Student: The target is an antibiotic biosynthesis monooxygenase from Actinomycetes.

Target sequence: MFTFINRFTVSGDPVEFEQVLARLHGFMKAQPGYGSHQLYRSKKDPQIYVEIAHWDDPDAHRTAVSSPGFAERIGELRQLTTADPAPFAAVELAEVPA

Starting binder: SEEEELKRAELKRRYERAEMKYTEVYMHHAKLFGDLYMAEPEGDKKEAKKVRKELKKAGKELEKAYEEYAKAKEAYKAQ

Tutor: All structures and outcomes here are computed, and none has been confirmed by experiment.

Student: What happens with binder mutations Glu19 to Gly, Tyr26 to Phe, Gly34 to Asn and Asp35 to Leu together?

Tutor: Glu19 rests on the target's Phe2 and Pro58. Tyr26 lies against target His61, Arg62 and Val65, hydrogen bonding to His61 and the Pro58 backbone. Gly34 grazes the target, and Asp35 forms a salt bridge with its Arg78. The variant is a large predicted loss, with no reliable placement on the target. Removing those polar links may matter, but no single mutation can be blamed.

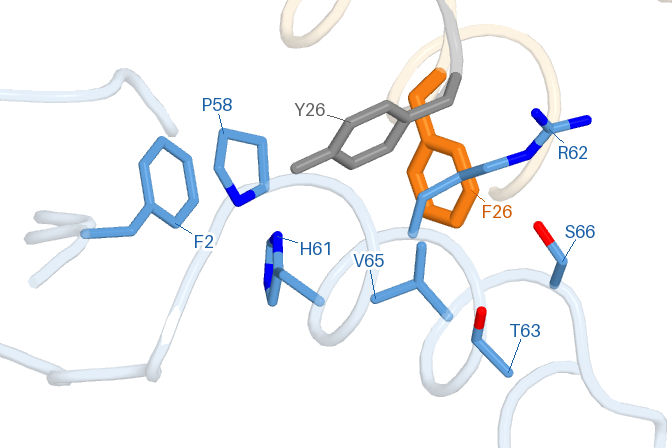
Tyr26 to Phe, overlaid on the earlier pose near Pro58, His61, Arg62 and Val65, with the old side chain gray, the new one orange and target residues blue. The close-ups each come from a single predicted structure, whose polar contacts are dashed; the text counts only contacts that most of the models share.

Student: What about Thr23 to Val?

Tutor: Thr23 sits against the target's Phe4 and Pro87. Valine scores above the start, so this variant becomes the reference, the best design so far. It keeps those contacts and adds target Phe2. Trading a hydroxyl for a methyl probably suits this nonpolar patch without adding much bulk.

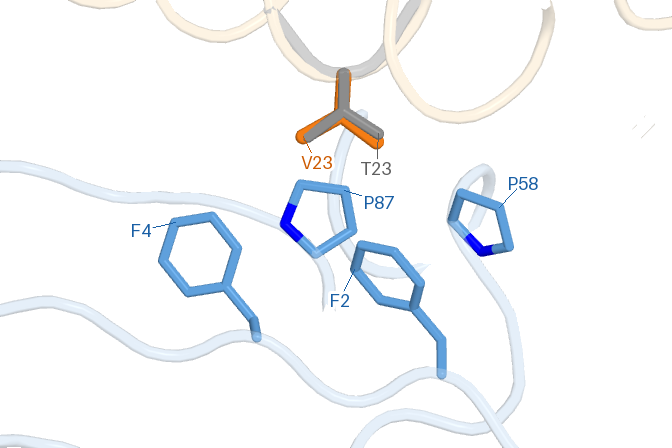
Thr23 to Val beside target Phe2, Phe4 and Pro87.

Student: And His29 to Gln?

Tutor: His29 has no consistent partner on the target. The mutation is a predicted gain and is carried forward. Gln29 only brushes target Ser66, while binder Met38 picks up target Gln79 and binder Phe33 loosens from target Ala71. These shifts don't clearly explain the gain.

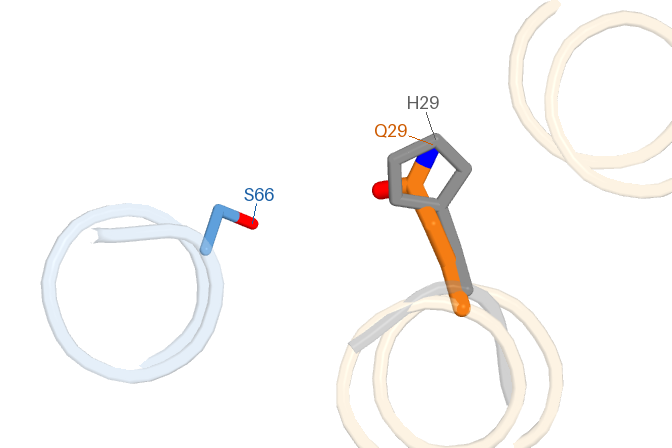
His29 to Gln near target Ser66.

Student: How does Phe33 to Leu fare?

Tutor: Phe33 now just skims the target's Ser66 and Ala71. Leucine scores level with the reference and is not kept. It settles against Ser66, so the aromatic ring seems dispensable here.

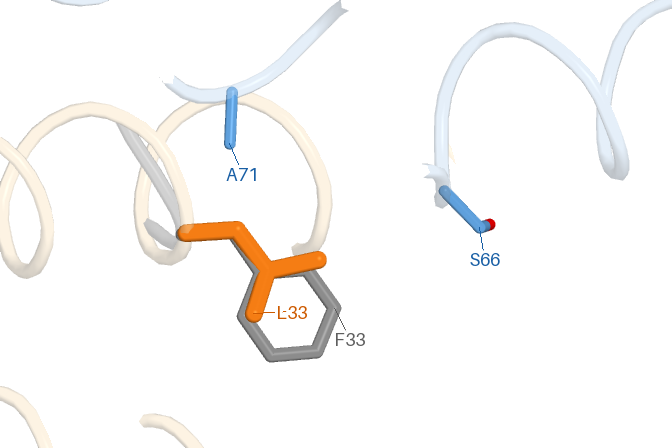
Phe33 to Leu with target Ser66 and Ala71.

Student: And Met20 to Ile?

Tutor: Met20 leans on the target's Pro87. The prediction is essentially unchanged, and methionine stays. Isoleucine hardly reaches Pro87, which suggests that this contact contributes little.

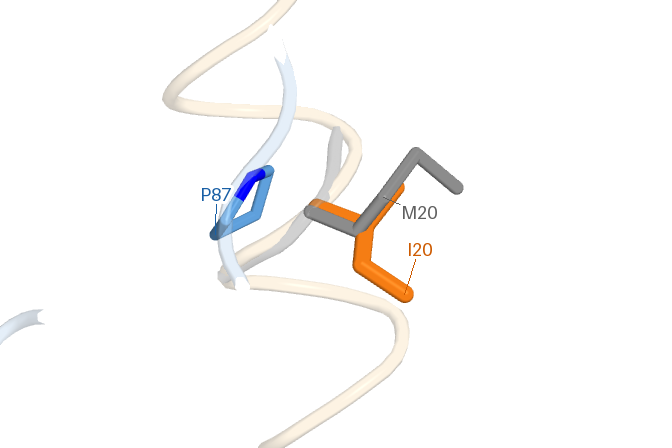
Met20 to Ile next to target Pro87.

Student: Suppose we combine Val23 to Tyr, Tyr26 to Leu, Met38 to Tyr and Leu62 to Trp.

Tutor: On the target, Val23 covers Phe2, Phe4 and Pro87, Tyr26 bonds to Pro58 and His61, Met38 meets Gly75 and Gln79, and Leu62 touches Arg62. This scores far below the reference, and no dependable bound arrangement emerges. The bulkier rings may crowd the interface, and leucine cannot make Tyr26's hydrogen bonds, but these effects can't be separated.

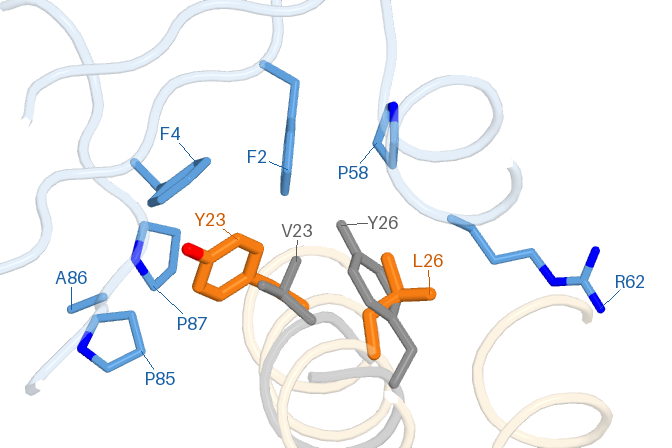
Val23 to Tyr and Tyr26 to Leu among target Phe2, Phe4, Pro58, Arg62 and Pro87.

Student: What of Tyr26 to Phe with Ala30 to Arg, Lys31 to Gln and Tyr37 to Leu?

Tutor: Tyr26 has its usual partners. Ala30 nestles against target Val65 and Phe70, Lys31 lies along the similarly charged target Arg78, and Tyr37 covers target Ala71 and Glu72. The result is a large predicted loss. Phe26 still touches Arg62 and Val65 but makes no hydrogen bonds. Arg30 bonds to the Val65 backbone yet leaves Phe70, Gln31 scarcely meets Arg78, and Leu37 has no lasting contact. Several losses probably add up.

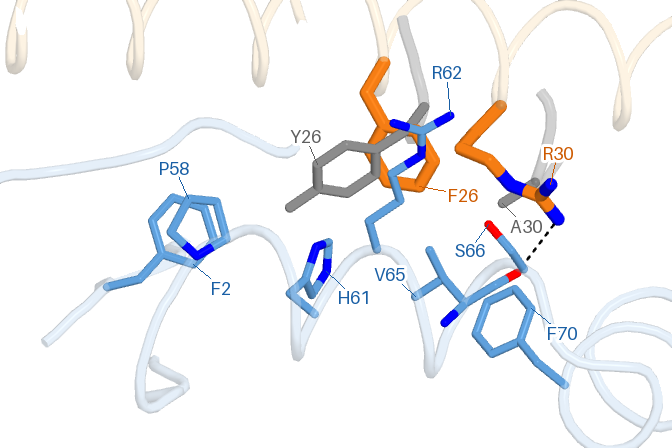
Tyr26 to Phe and Ala30 to Arg near target His61, Arg62, Val65 and Phe70.

Student: What does Glu19 to Asp do?

Tutor: Glu19 lies across the target's Phe2 and Pro58. Aspartate scores far below the reference. It carries the same charge but is a methylene shorter and only grazes those residues and Pro87, so reach is probably what matters.

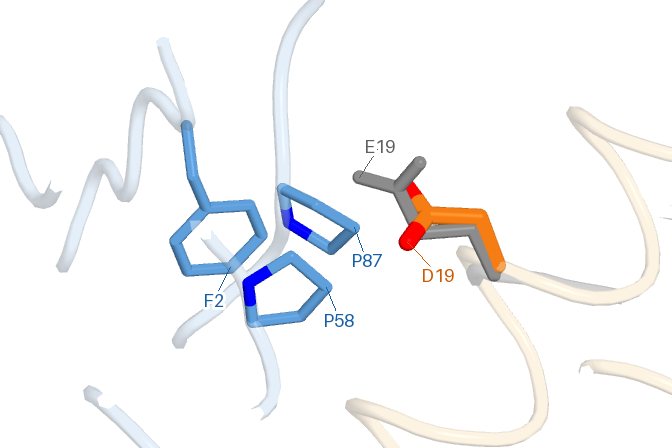
Glu19 to Asp beside target Phe2, Pro58 and Pro87.

Student: And Tyr22 to Leu?

Tutor: In the reference, Tyr22 presses on target Pro58 and Arg62 and hydrogen bonds to target Asp59 and Arg62. The mutation brings a predicted loss. Leu22 holds no steady contact, binder Tyr26 loses its bond to the Pro58 backbone, and binder Leu62 and Tyr69 come off the target. Tyr22 seems to steady its neighbours too.

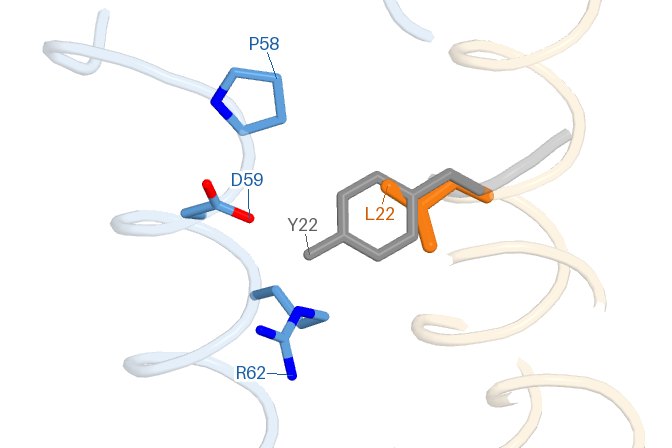
Tyr22 to Leu with target Pro58, Asp59 and Arg62.

Student: How about Tyr26 to Val?

Tutor: Tyr26 spans target His61, Arg62 and Val65 and bonds to His61 and the Pro58 backbone. A large predicted loss follows. Valine keeps only Arg62, and binder Met27's new contact with His61 doesn't compensate. A short, nonpolar side chain presumably can neither fill the space nor supply the bonds.

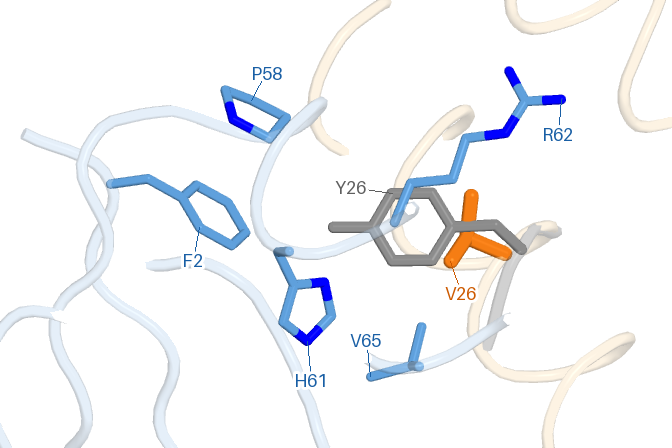
Tyr26 to Val near target Pro58, His61, Arg62 and Val65.

Student: And Tyr22 to Phe?

Tutor: Tyr22's ring rests on target Pro58 and Arg62, with hydrogen bonds to target Asp59 and Arg62. This variant scores below the reference. Phenylalanine preserves the packing but loses the bonds, and binder Tyr69 slips off Pro58. The ring alone seems insufficient, pointing to a role for the hydroxyl.

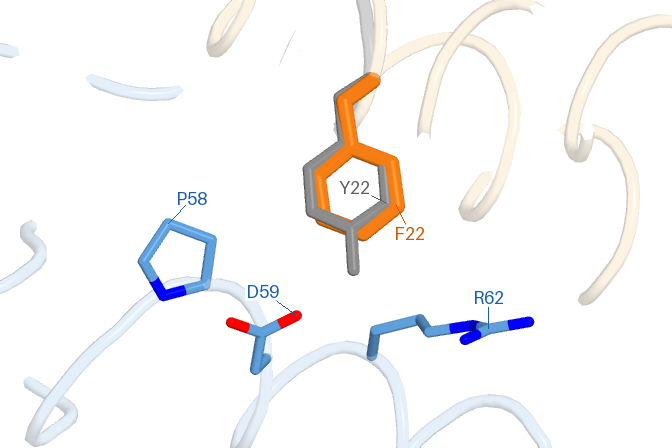
Tyr22 to Phe with target Pro58, Asp59 and Arg62.

Student: What about Tyr26 to His?

Tutor: This again replaces the residue linking target Pro58, His61, Arg62 and Val65. It is a predicted loss, though milder than with valine. His26 keeps the bond to His61 and the packing on His61 and Arg62, but misses Val65 and the Pro58 backbone. Binder Tyr22 also loses its bond to Arg62. The smaller polar ring appears to do only part of tyrosine's job.

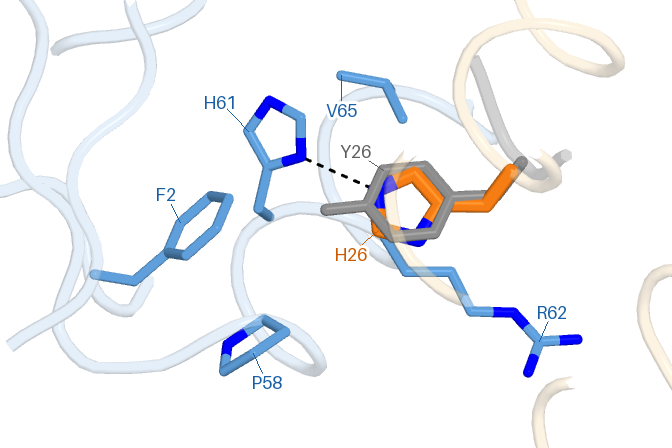
Tyr26 to His near target Pro58, His61, Arg62 and Val65.

Student: Take Arg14 to Glu, Lys31 to Tyr, Glu68 to Arg and Lys77 to Glu together.

Tutor: Of these, only Lys31 has a steady target contact, with its positive charge close to that of Arg78. The variant scores above the reference and replaces it, mutations and all. Tyr31 hydrogen bonds to target Asn6 and lies against target Ile74, Arg78 and Pro85, while the other new residues stay off the target. Relieving repulsion and filling that site is a plausible explanation, although Tyr31 is not tested alone.

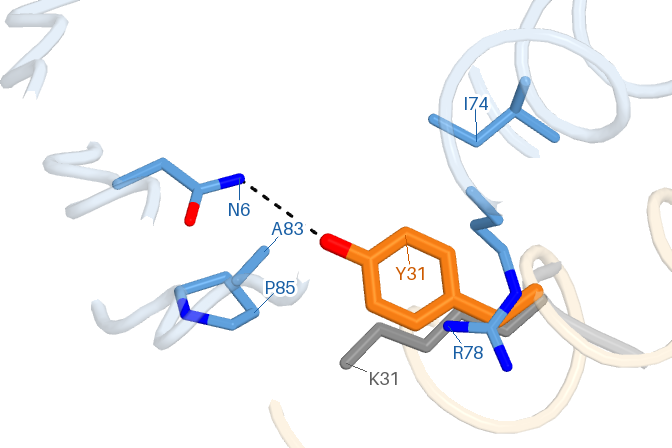
Lys31 to Tyr among target Asn6, Ile74, Arg78 and Pro85.

Student: What happens with Glu19 to Asp, Ala30 to Lys, Tyr31 to Leu and Tyr37 to Trp?

Tutor: On the target, Glu19 meets Phe2 and Pro58, Ala30 meets Val65 and Phe70, Tyr31 fills the site beside Asn6, and Tyr37 covers Ala71 and Glu72. The combination falls far below the reference. Asp19 loses its contacts, Lys30 trades Phe70 for Ser66, and Leu31 keeps Ile74 and Arg78 but gives up Asn6 and Pro85. Trp37 retains tyrosine's partners. Binder Tyr22 also loses its hydrogen bonds and its hold on Pro58. Asp19 is costly alone in an earlier variant, so it probably contributes, but the others' shares are unknown.

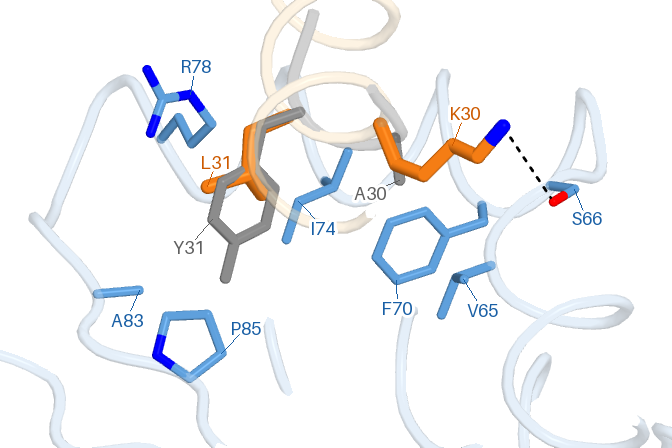
Tyr31 to Leu and Ala30 to Lys near target Val65, Phe70, Ile74, Arg78 and Pro85.

Student: And Ala30 to Ser?

Tutor: Ala30 tucks against target Val65 and Phe70. Serine makes no clear difference to the prediction, so alanine remains. Both contacts survive, suggesting that a small side chain fits even with a hydroxyl.

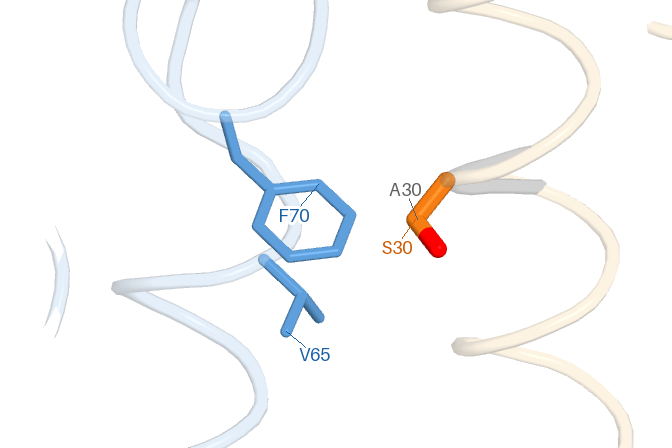
Ala30 to Ser against target Val65 and Phe70.

Student: How does Tyr26 to Thr fare?

Tutor: Tyr26 still bonds to target His61 and the Pro58 backbone while covering His61, Arg62 and Val65. Threonine gives a predicted loss. It touches only Arg62, its hydroxyl presumably too near the helix to reach tyrosine's partners. The contacts don't explain why it costs less than valine, and the references differ.

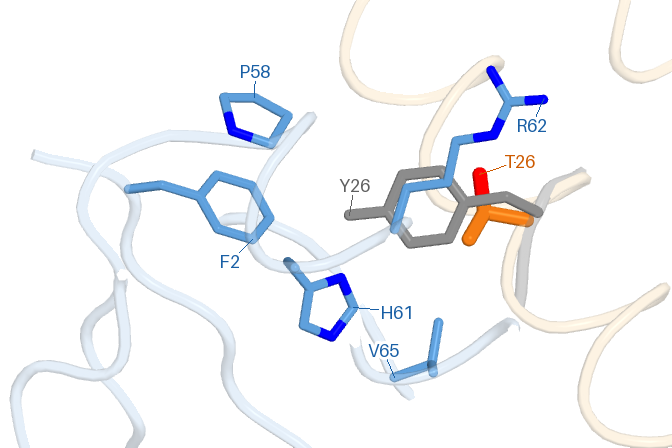
Tyr26 to Thr near target Pro58, His61, Arg62 and Val65.

Student: What does Tyr22 to Leu do in the current reference?

Tutor: Tyr22 still engages target Pro58, Asp59 and Arg62. Leucine again scores below the reference and finds no stable partner. Binder Tyr26 loses its bond to the Pro58 backbone, and binder Tyr31 its bond to target Asn6, hinting that Tyr22 helps position the whole helix.

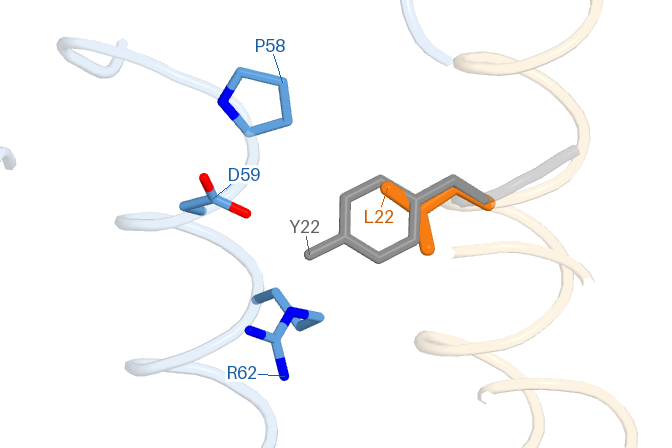
Tyr22 to Leu with target Pro58, Asp59 and Arg62.

Student: Which design comes out best overall?

Tutor: The one carrying Thr23 to Val, His29 to Gln, Arg14 to Glu, Lys31 to Tyr, Glu68 to Arg and Lys77 to Glu. It scores far above the start, with a confidently predicted interface.

Its sequence is: SEEEELKRAELKREYERAEMKYVEVYMHQAYLFGDLYMAEPEGDKKEAKKVRKELKKAGKELEKAYERYAKAKEAYEAQ

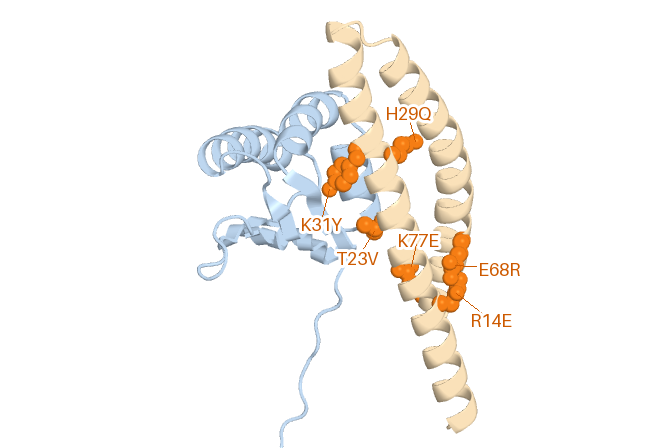
The final complex, with the target pale blue, the binder pale orange and the side chains that differ from the start as orange spheres.

Student: So what does this target want from a binder?

Tutor: The predictions favor an interface carried mainly by the binder's first helix. They favor glutamate at 19, long enough to reach target Phe2 and Pro58, and tyrosines at 22 and 26, whose rings pack along the target helix from Pro58 to Val65 while their hydroxyls form hydrogen bonds. Position 23 suits a compact nonpolar valine against target Phe2, Phe4 and Pro87, and position 30 accepts alanine or serine.

Tyrosine at 31 looks preferable to a positive charge beside target Arg78, though that evidence comes from a combined variant. Gln29 is favored for unclear reasons, and positions 20 and 33 tolerate the swaps tried. Met27, Asp35, Tyr37 and Met38 also contact the target but are never tested singly.

The predictions argue against shortening Glu19 or replacing Tyr22 or Tyr26. Large side chains at 23 or 30 also deserve caution, though they appear only in losing combinations.